The binder covered a patch of the glutaredoxin domain of rice monothiol glutaredoxin-S11 (Oryza sativa subsp. japonica) where a cysteine-bearing loop, an exposed phenylalanine and a proline-threonine stretch lay beside several basic side chains. All structures and binding outcomes here were computed, not measured.

Target sequence: NKRLEQLVNSHPVFLFMKGTPEQPRCGFSRKVVDVLKQEGVEFGSFDILTDNDVREGMKKFSNWPTFPQLYCKGELLGGCDIVIAMHESGELKDVFKEHNIPL

Starting minibinder, 92 residues: GEEELIEELREELREALEERREAMKHPVFEGITYQDFLDNAQDILEVAYEKAKGGASEEEIREIFRELLKAYIERFDRKYEAGKAEEAARSQ

The two are predicted to dock like this:
Amino acid sequence: NKRLEQLVNSHPVFLFMKGTPEQPRCGFSRKVVDVLKQEGVEFGSFDILTDNDVREGMKKFSNWPTFPQLYCKGELLGGCDIVIAMHESGELKDVFKEHNIPL
Amino acid sequence: GEEELIEELREELREALEERREAMKHPVFEGITYQDFLDNAQDILEVAYEKAKGGASEEEIREIFRELLKAYIERFDRKYEAGKAEEAARSQ
């Protein structure tokens, strides 16, 4: 739990994903990375394929069984479809501004 | 035993995704493959497996699996129906 909390809080915007931003391993993960790049936000990431303890632990931590999972200031914003919807509506930018995230 | 239960749940998951294979071709899912959906659904199955390793009863394992699978499938269906509704609205 402490390790997971440290990861989630290691960057103001943090993405648990399959693969890396440079080489996403899942279409869902790729779509979220693309959204974050379009928003111009810097983000940290963790490739859950590299550590099964983190992969399974984050399911319990978030009460959300699938990936990707995007966090802002330690709070889960959602997975792929939620993040895309927030991006298309402009809400994602509003959330980032509300949390003083540099764009 | 536990292995038979997990295999039964895996089959249930696979059947649910196979029923939706044609829907996955809709543009609303552009860039997402059947394997991407299957991999995510297997994350759900892994939750059930971890419960089994932790000594949870068969009833508890089935309950959490079905809850998670139902939520996953409902999200899929909502996304698909929203995509179809948006497409239909544009045709008006």

The binder's helix 2 made most of the contacts, joined by the preceding loop and parts of helix 3. In each round, a script mutated the current lead, meaning the best design so far, and the variant was compared with it.

## Round 1: I6V/A71G/R75H

Binder R75, on helix 3, rested against target W64, while I6 and A71 had no lasting contact with the target. The mutations were predicted to be neutral and were not kept. H75 hydrogen-bonded to target D81 and binder K79 formed a salt bridge with it, but binder L68 left target P65. Gains and losses may have cancelled.

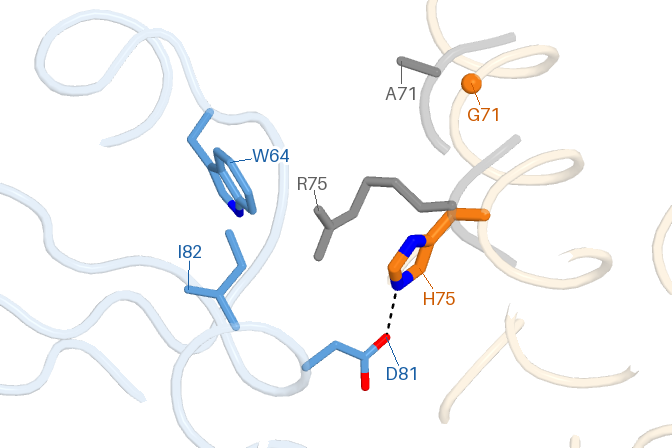
R75H and A71G near target W64, D81 and I82, with old side chains gray, new ones orange and target residues blue. In every panel, a dashed line is a polar contact in that particular model; a bond that most other predictions lack is treated as absent in the text.

## Round 2: D36N/E46Q

On helix 2, binder D36 touched target C26 and F28 and hydrogen-bonded to the backbone of G27. Binder E46 sat against the like-charged target E56. The variant underperformed badly in silico and could not be placed reliably on the target. Removing a repulsion should help, so the loss of D36's charge was the likelier cause, though neither mutation was tested alone.

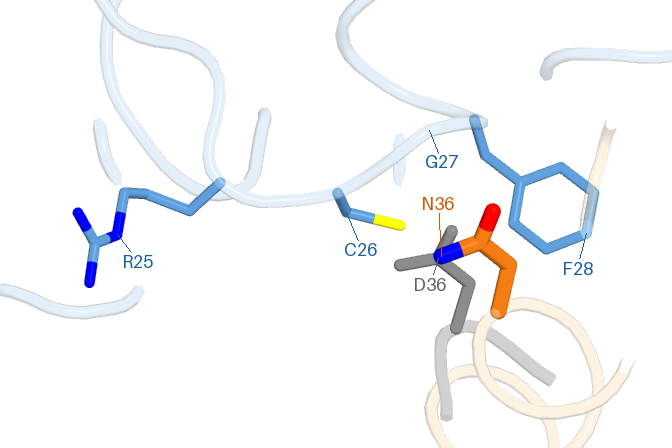
D36N beside target R25, C26, G27 and F28.

## Round 3: I32L/D39F

Binder loop residue I32 nestled against target G27, F28 and K31, and D39 on helix 2 grazed target K18. Predicted affinity was about unchanged, so the starting design stayed. L32 kept the same partners, and F39 reached target K18, C26 and L49. Binder D36 and N40 each lost contacts, perhaps offsetting that gain.

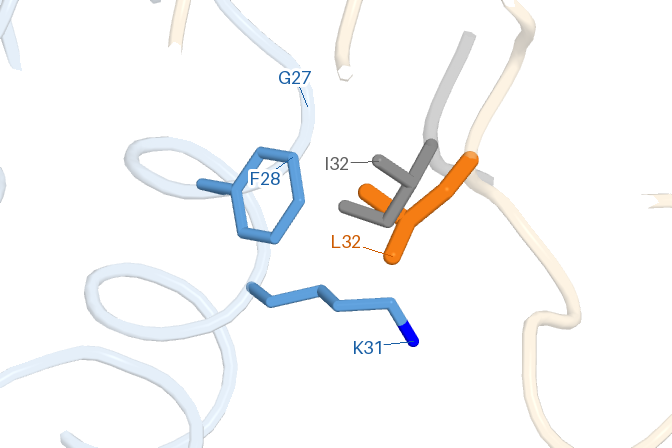
I32L beside target G27, F28 and K31.

## Round 4: G31Q/I32V

In the same loop, binder G31 brushed target G27 and R30, next to I32's contact with target G27, F28 and K31. This pair was expected to reduce affinity sharply. V32 kept those partners and Q31 gained a backbone hydrogen bond with target R30, so the contacts did not explain the drop. The loop may need glycine's flexibility or a side chain larger than valine.

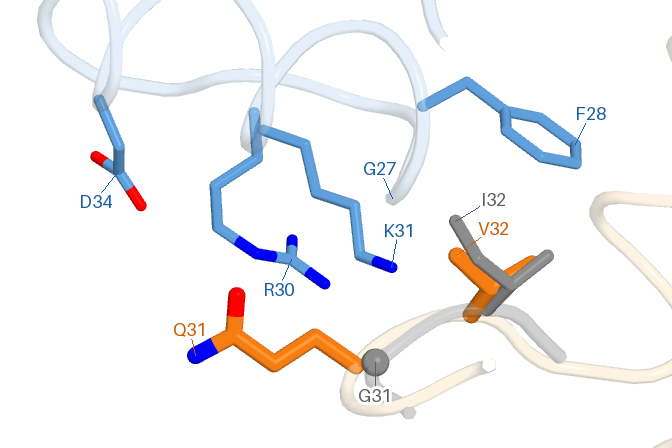
I32V and G31Q near target G27, F28, R30 and K31.

## Round 5: N40H/R75H

Binder N40, on helix 2, lay against target F28 and T66 and hydrogen-bonded to K18 and the F67 backbone. Binder R75 leaned on target W64. The combination was predicted to be beneficial and became the current lead.

H40 kept the asparagine's contacts except the bond to target K18, while H75 and binder K79 engaged target D81. Those D81 contacts had also appeared in the neutral round 1, hinting that the H40 ring helped by fitting against target F28 and T66. That round's other mutations left the credit uncertain.

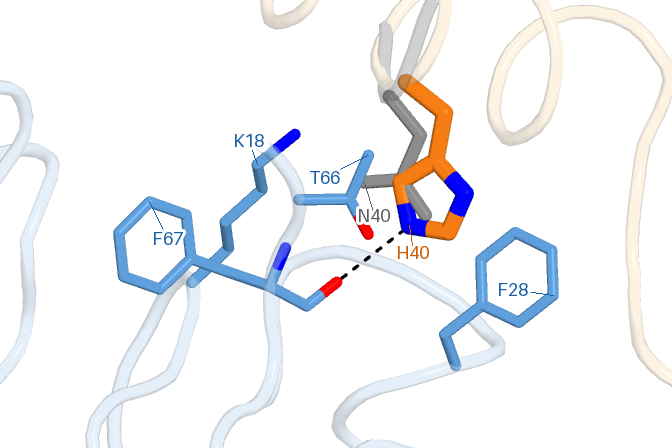
N40H among target K18, F28, T66 and F67.

## Round 6: Y34E/Y80V

Neither binder tyrosine, Y34 on helix 2 or Y80 on helix 3, consistently touched the target. The variant underperformed in silico and was dropped. Binder E46 gained a salt bridge to target K59, but binder H40 and D43 lost backbone hydrogen bonds with target F67 and K59, respectively. The effect was presumably indirect.

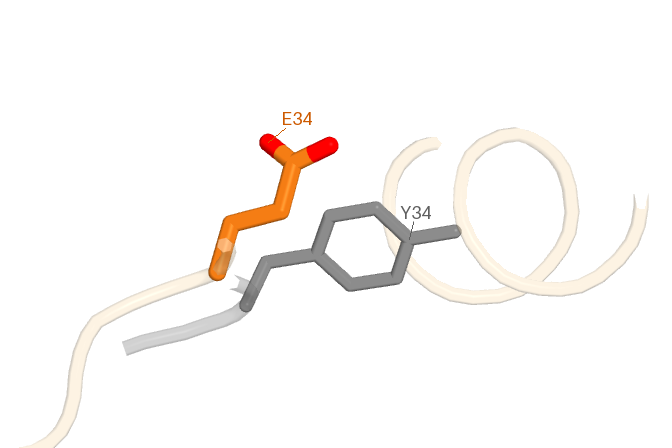
Y34E, with no target residue close enough to draw.

## Round 7: H40W/D43Q/K79Y

Binder H40 sat against target F28 and T66, and D43, a helical turn along, formed salt bridges with target K18, R55 and K59. Binder K79 paired with target D81. The set was predicted to be strongly deleterious, and no dependable binding mode emerged. Lost charge pairing or crowding by tryptophan could have been responsible.

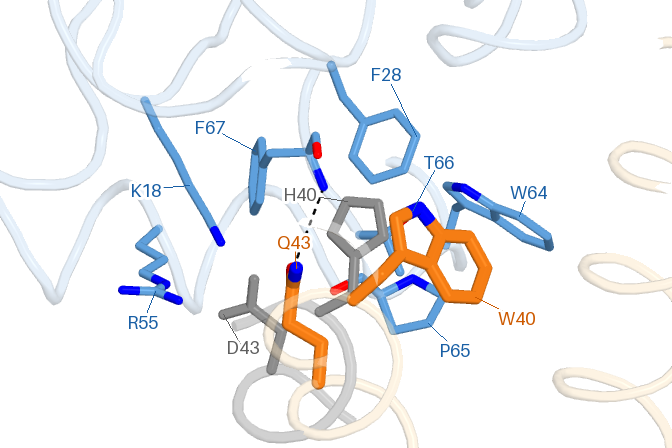
D43Q and H40W near target K18, F28, R55, T66 and F67.

## Round 8: D36L/D43K/Y72V

Binder D36 bonded to the target's G27 backbone, D43 faced its basic cluster, and Y72 on helix 3 skimmed target F28 and T66. Expected affinity fell steeply, and the binder's position became uncertain. Leucine's side chain cannot hydrogen-bond, and lysine would probably be repelled by the cluster.

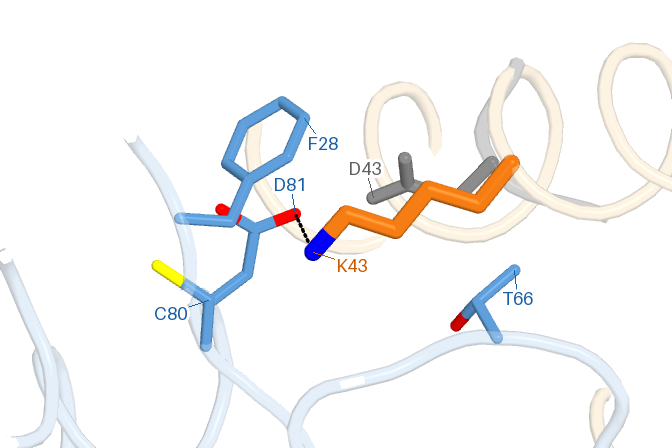
D43K, with the old binder laid onto the new pose, near target F28, T66, C80 and D81.

## Round 9: D43E/Y72H

These mutations lengthened binder D43, the partner of target K18, R55 and K59, and replaced Y72 at the fringe of target F28 and T66. In silico, the variant underperformed by a wide margin. E43 still paired with target K18 and R55, but K59 switched to binder E46. H72 made no stable contact, and binder I44 and L68 left target P65. The longer acid may have displaced the helix, although Y72H could also have contributed.

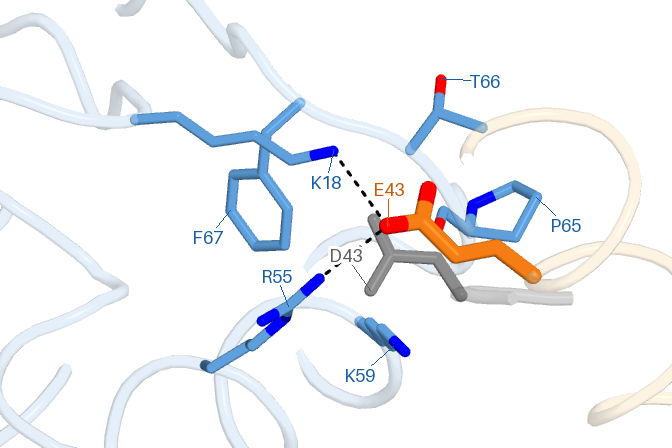
D43E among target K18, R55, K59, P65 and T66.

## Round 10: D36T/H40V/V47W

Along binder helix 2, D36 met target C26, G27 and F28, H40 met target F28, T66 and F67, and V47 lightly touched target K59 and P65. The changes were predicted to be highly deleterious, with no trustworthy pose. Threonine and valine branch close to the backbone, which may have weakened the helix as well as its hydrogen bonding to the target.

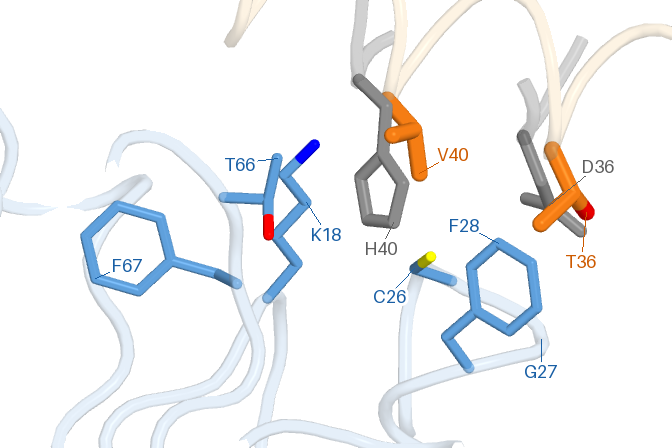
H40V and D36T near target C26, G27, F28, T66 and F67.

## Round 11: F37I/H40Y

Binder F37 and H40 both pressed on target F28 from helix 2. Replacing them was expected to reduce affinity greatly. The modelled complex was too uncertain to read, but isoleucine would remove an aromatic partner of target F28, and tyrosine may have been too long for position 40.

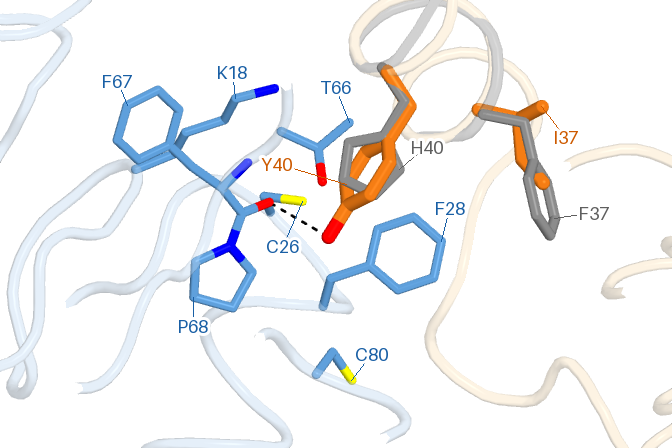
H40Y and F37I near target K18, F28, T66 and F67.

## Round 12: Y72F/H75Y

On helix 3, binder Y72 just reached target F28 and T66, and H75 hydrogen-bonded to target D81. The pair heavily underperformed in silico. F72 had no persistent contact, Y75 touched target D81 without bonding to it, and binder H40 moved its hydrogen bond from target F67 to T66. The polar group lost at either mutated site may have mattered.

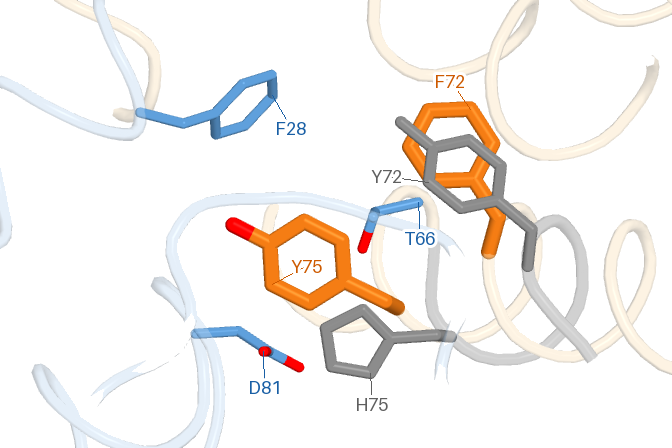
H75Y and Y72F with target F28, T66 and D81.

## Round 13: F37H/H40M

Binder F37 and H40 shared target F28, with H40 also bonding to the target's F67 backbone. A large loss of affinity was predicted. H37 scarcely reached target F28, and M40 lay against target F28 and T66 without a hydrogen bond. Thinner cover of the phenylalanine and the missing bond were both plausible causes.

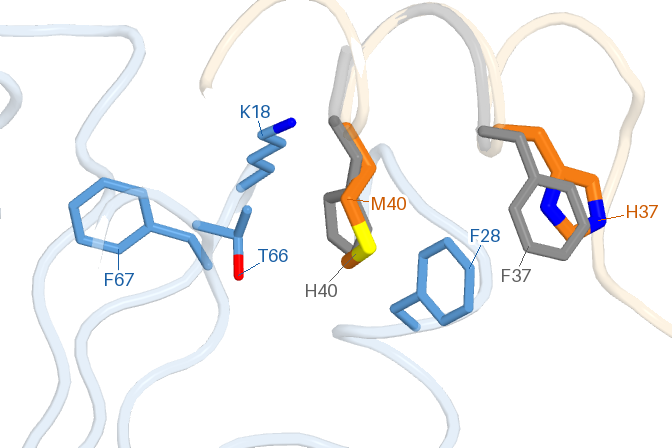
H40M and F37H beside target K18, F28, T66 and F67.

## Round 14: I32M/D43E

Binder I32 covered target G27, F28 and K31, while D43 held target K18, R55 and K59. Together the mutations were predicted to be severely deleterious, leaving no well-defined complex. As in round 9, this suggested that charge alone was not enough at position 43, though glutamate again came with another change.

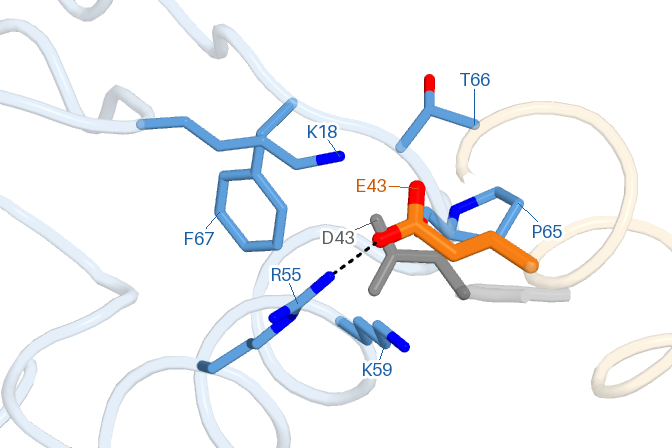
D43E facing target K18, R55, K59 and T66.

## Round 15: D36M/Y72W/H75K

Binder D36 and H75 hydrogen-bonded to target G27 and D81, respectively, and Y72 grazed target F28 and T66. The variant greatly underperformed the current lead in silico, and its placement was unreliable. Methionine probably could not replace the aspartate's backbone bond, and the helix 3 changes may have added to the cost.

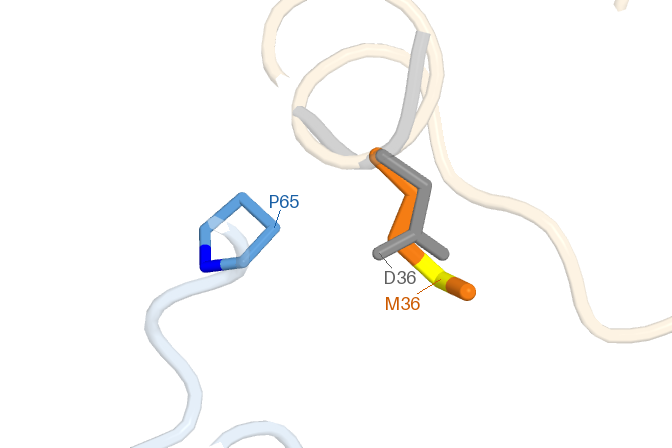
D36M, with the old binder laid onto the new pose, near target P65.

## Round 16: Y34E/G54D/G55T

Binder Y34 on helix 2, and G54 and G55 in the following loop, had no regular target partners. This variant outperformed the current lead in silico and replaced it.

The new residues also stayed off the target. Binder H40 shifted its hydrogen bond to target T66, I44 gained contact with that threonine, and E46 paired with target K59. Similar shifts accompanied Y34E in round 6, with the opposite outcome, so contacts explained little. Replacing the glycines may have steadied the loop.

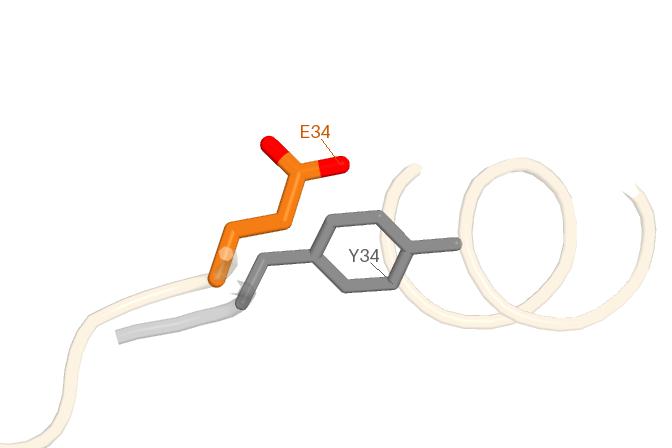
Y34E, with no target residue within drawing distance.

## Round 17: A41F/V47T

On helix 2 of the new lead, A41 had no sustained target contact, while V47 rested on target K59 and P65. The mutations were expected to enhance affinity and were carried forward. T47 retained only target P65, and F41 gained no target partner, so the contacts offered no clear reason. Phenylalanine might have improved the binder's own packing, or threonine might have suited a polar edge.

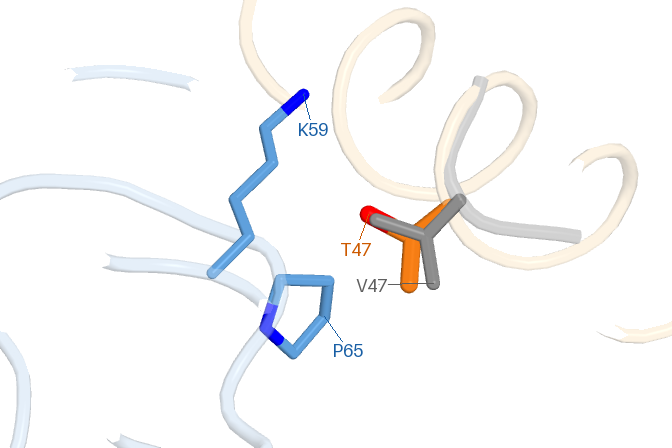
V47T beside target K59 and P65.

## Round 18: D36M/I44L/T47W

Binder D36 met target C26, G27 and F28, I44 lay on target P65 and T66, and T47 touched target P65. The trio was predicted to be strongly deleterious and was discarded. No reliable pose was found, possibly because the aspartate's hydrogen bond was gone or the new side chains fitted poorly around target P65.

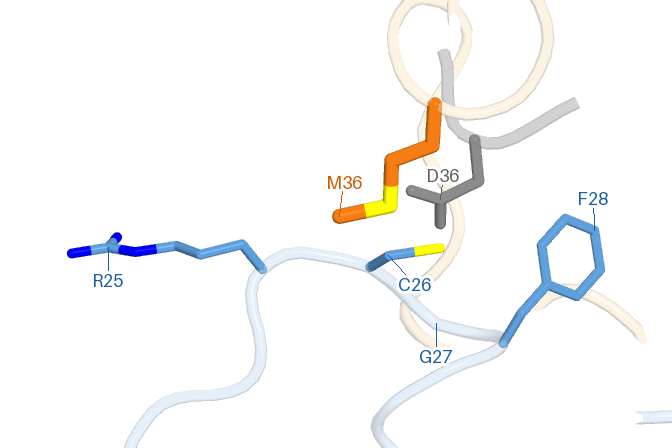
D36M near target R25, C26, G27 and F28.

## What this target wants

The best design came from round 17 and far outperformed the start in silico, with a confidently predicted interface. It carried Y34E/N40H/A41F/V47T/G54D/G55T/R75H.

Final sequence: GEEELIEELREELREALEERREAMKHPVFEGITEQDFLDHFQDILETAYEKAKDTASEEEIREIFRELLKAYIEHFDRKYEAGKAEEAARSQ

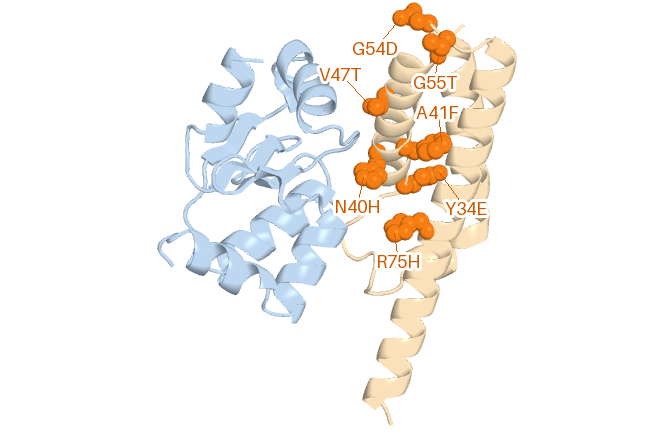
The final complex, with the target pale blue, the binder pale orange and side chains that differ from the start as orange spheres.

The predictions favored short acids at binder positions 36 and 43, one bonding to the target's G27 backbone and the other pairing with target K18, R55 and K59. Every variant that replaced either aspartate fared far worse, though always with other mutations present.

Around target F28, they favored isoleucine or leucine at binder position 32, phenylalanine at 37 and histidine at 40, a compact ring that can both pack and hydrogen-bond. Binder I44 and T47 covered target P65, E46 paired with target K59, and H75 and K79 gave target D81 a hydrogen bond and a positive charge. Positions off the interface also appeared to matter.

The changes to avoid, all judged in combinations, were removing, reversing or lengthening those aspartates' charged side chains, putting hydrophobic or larger aromatic residues at 40, placing tryptophan at 47, and replacing binder G31, F37 or Y72.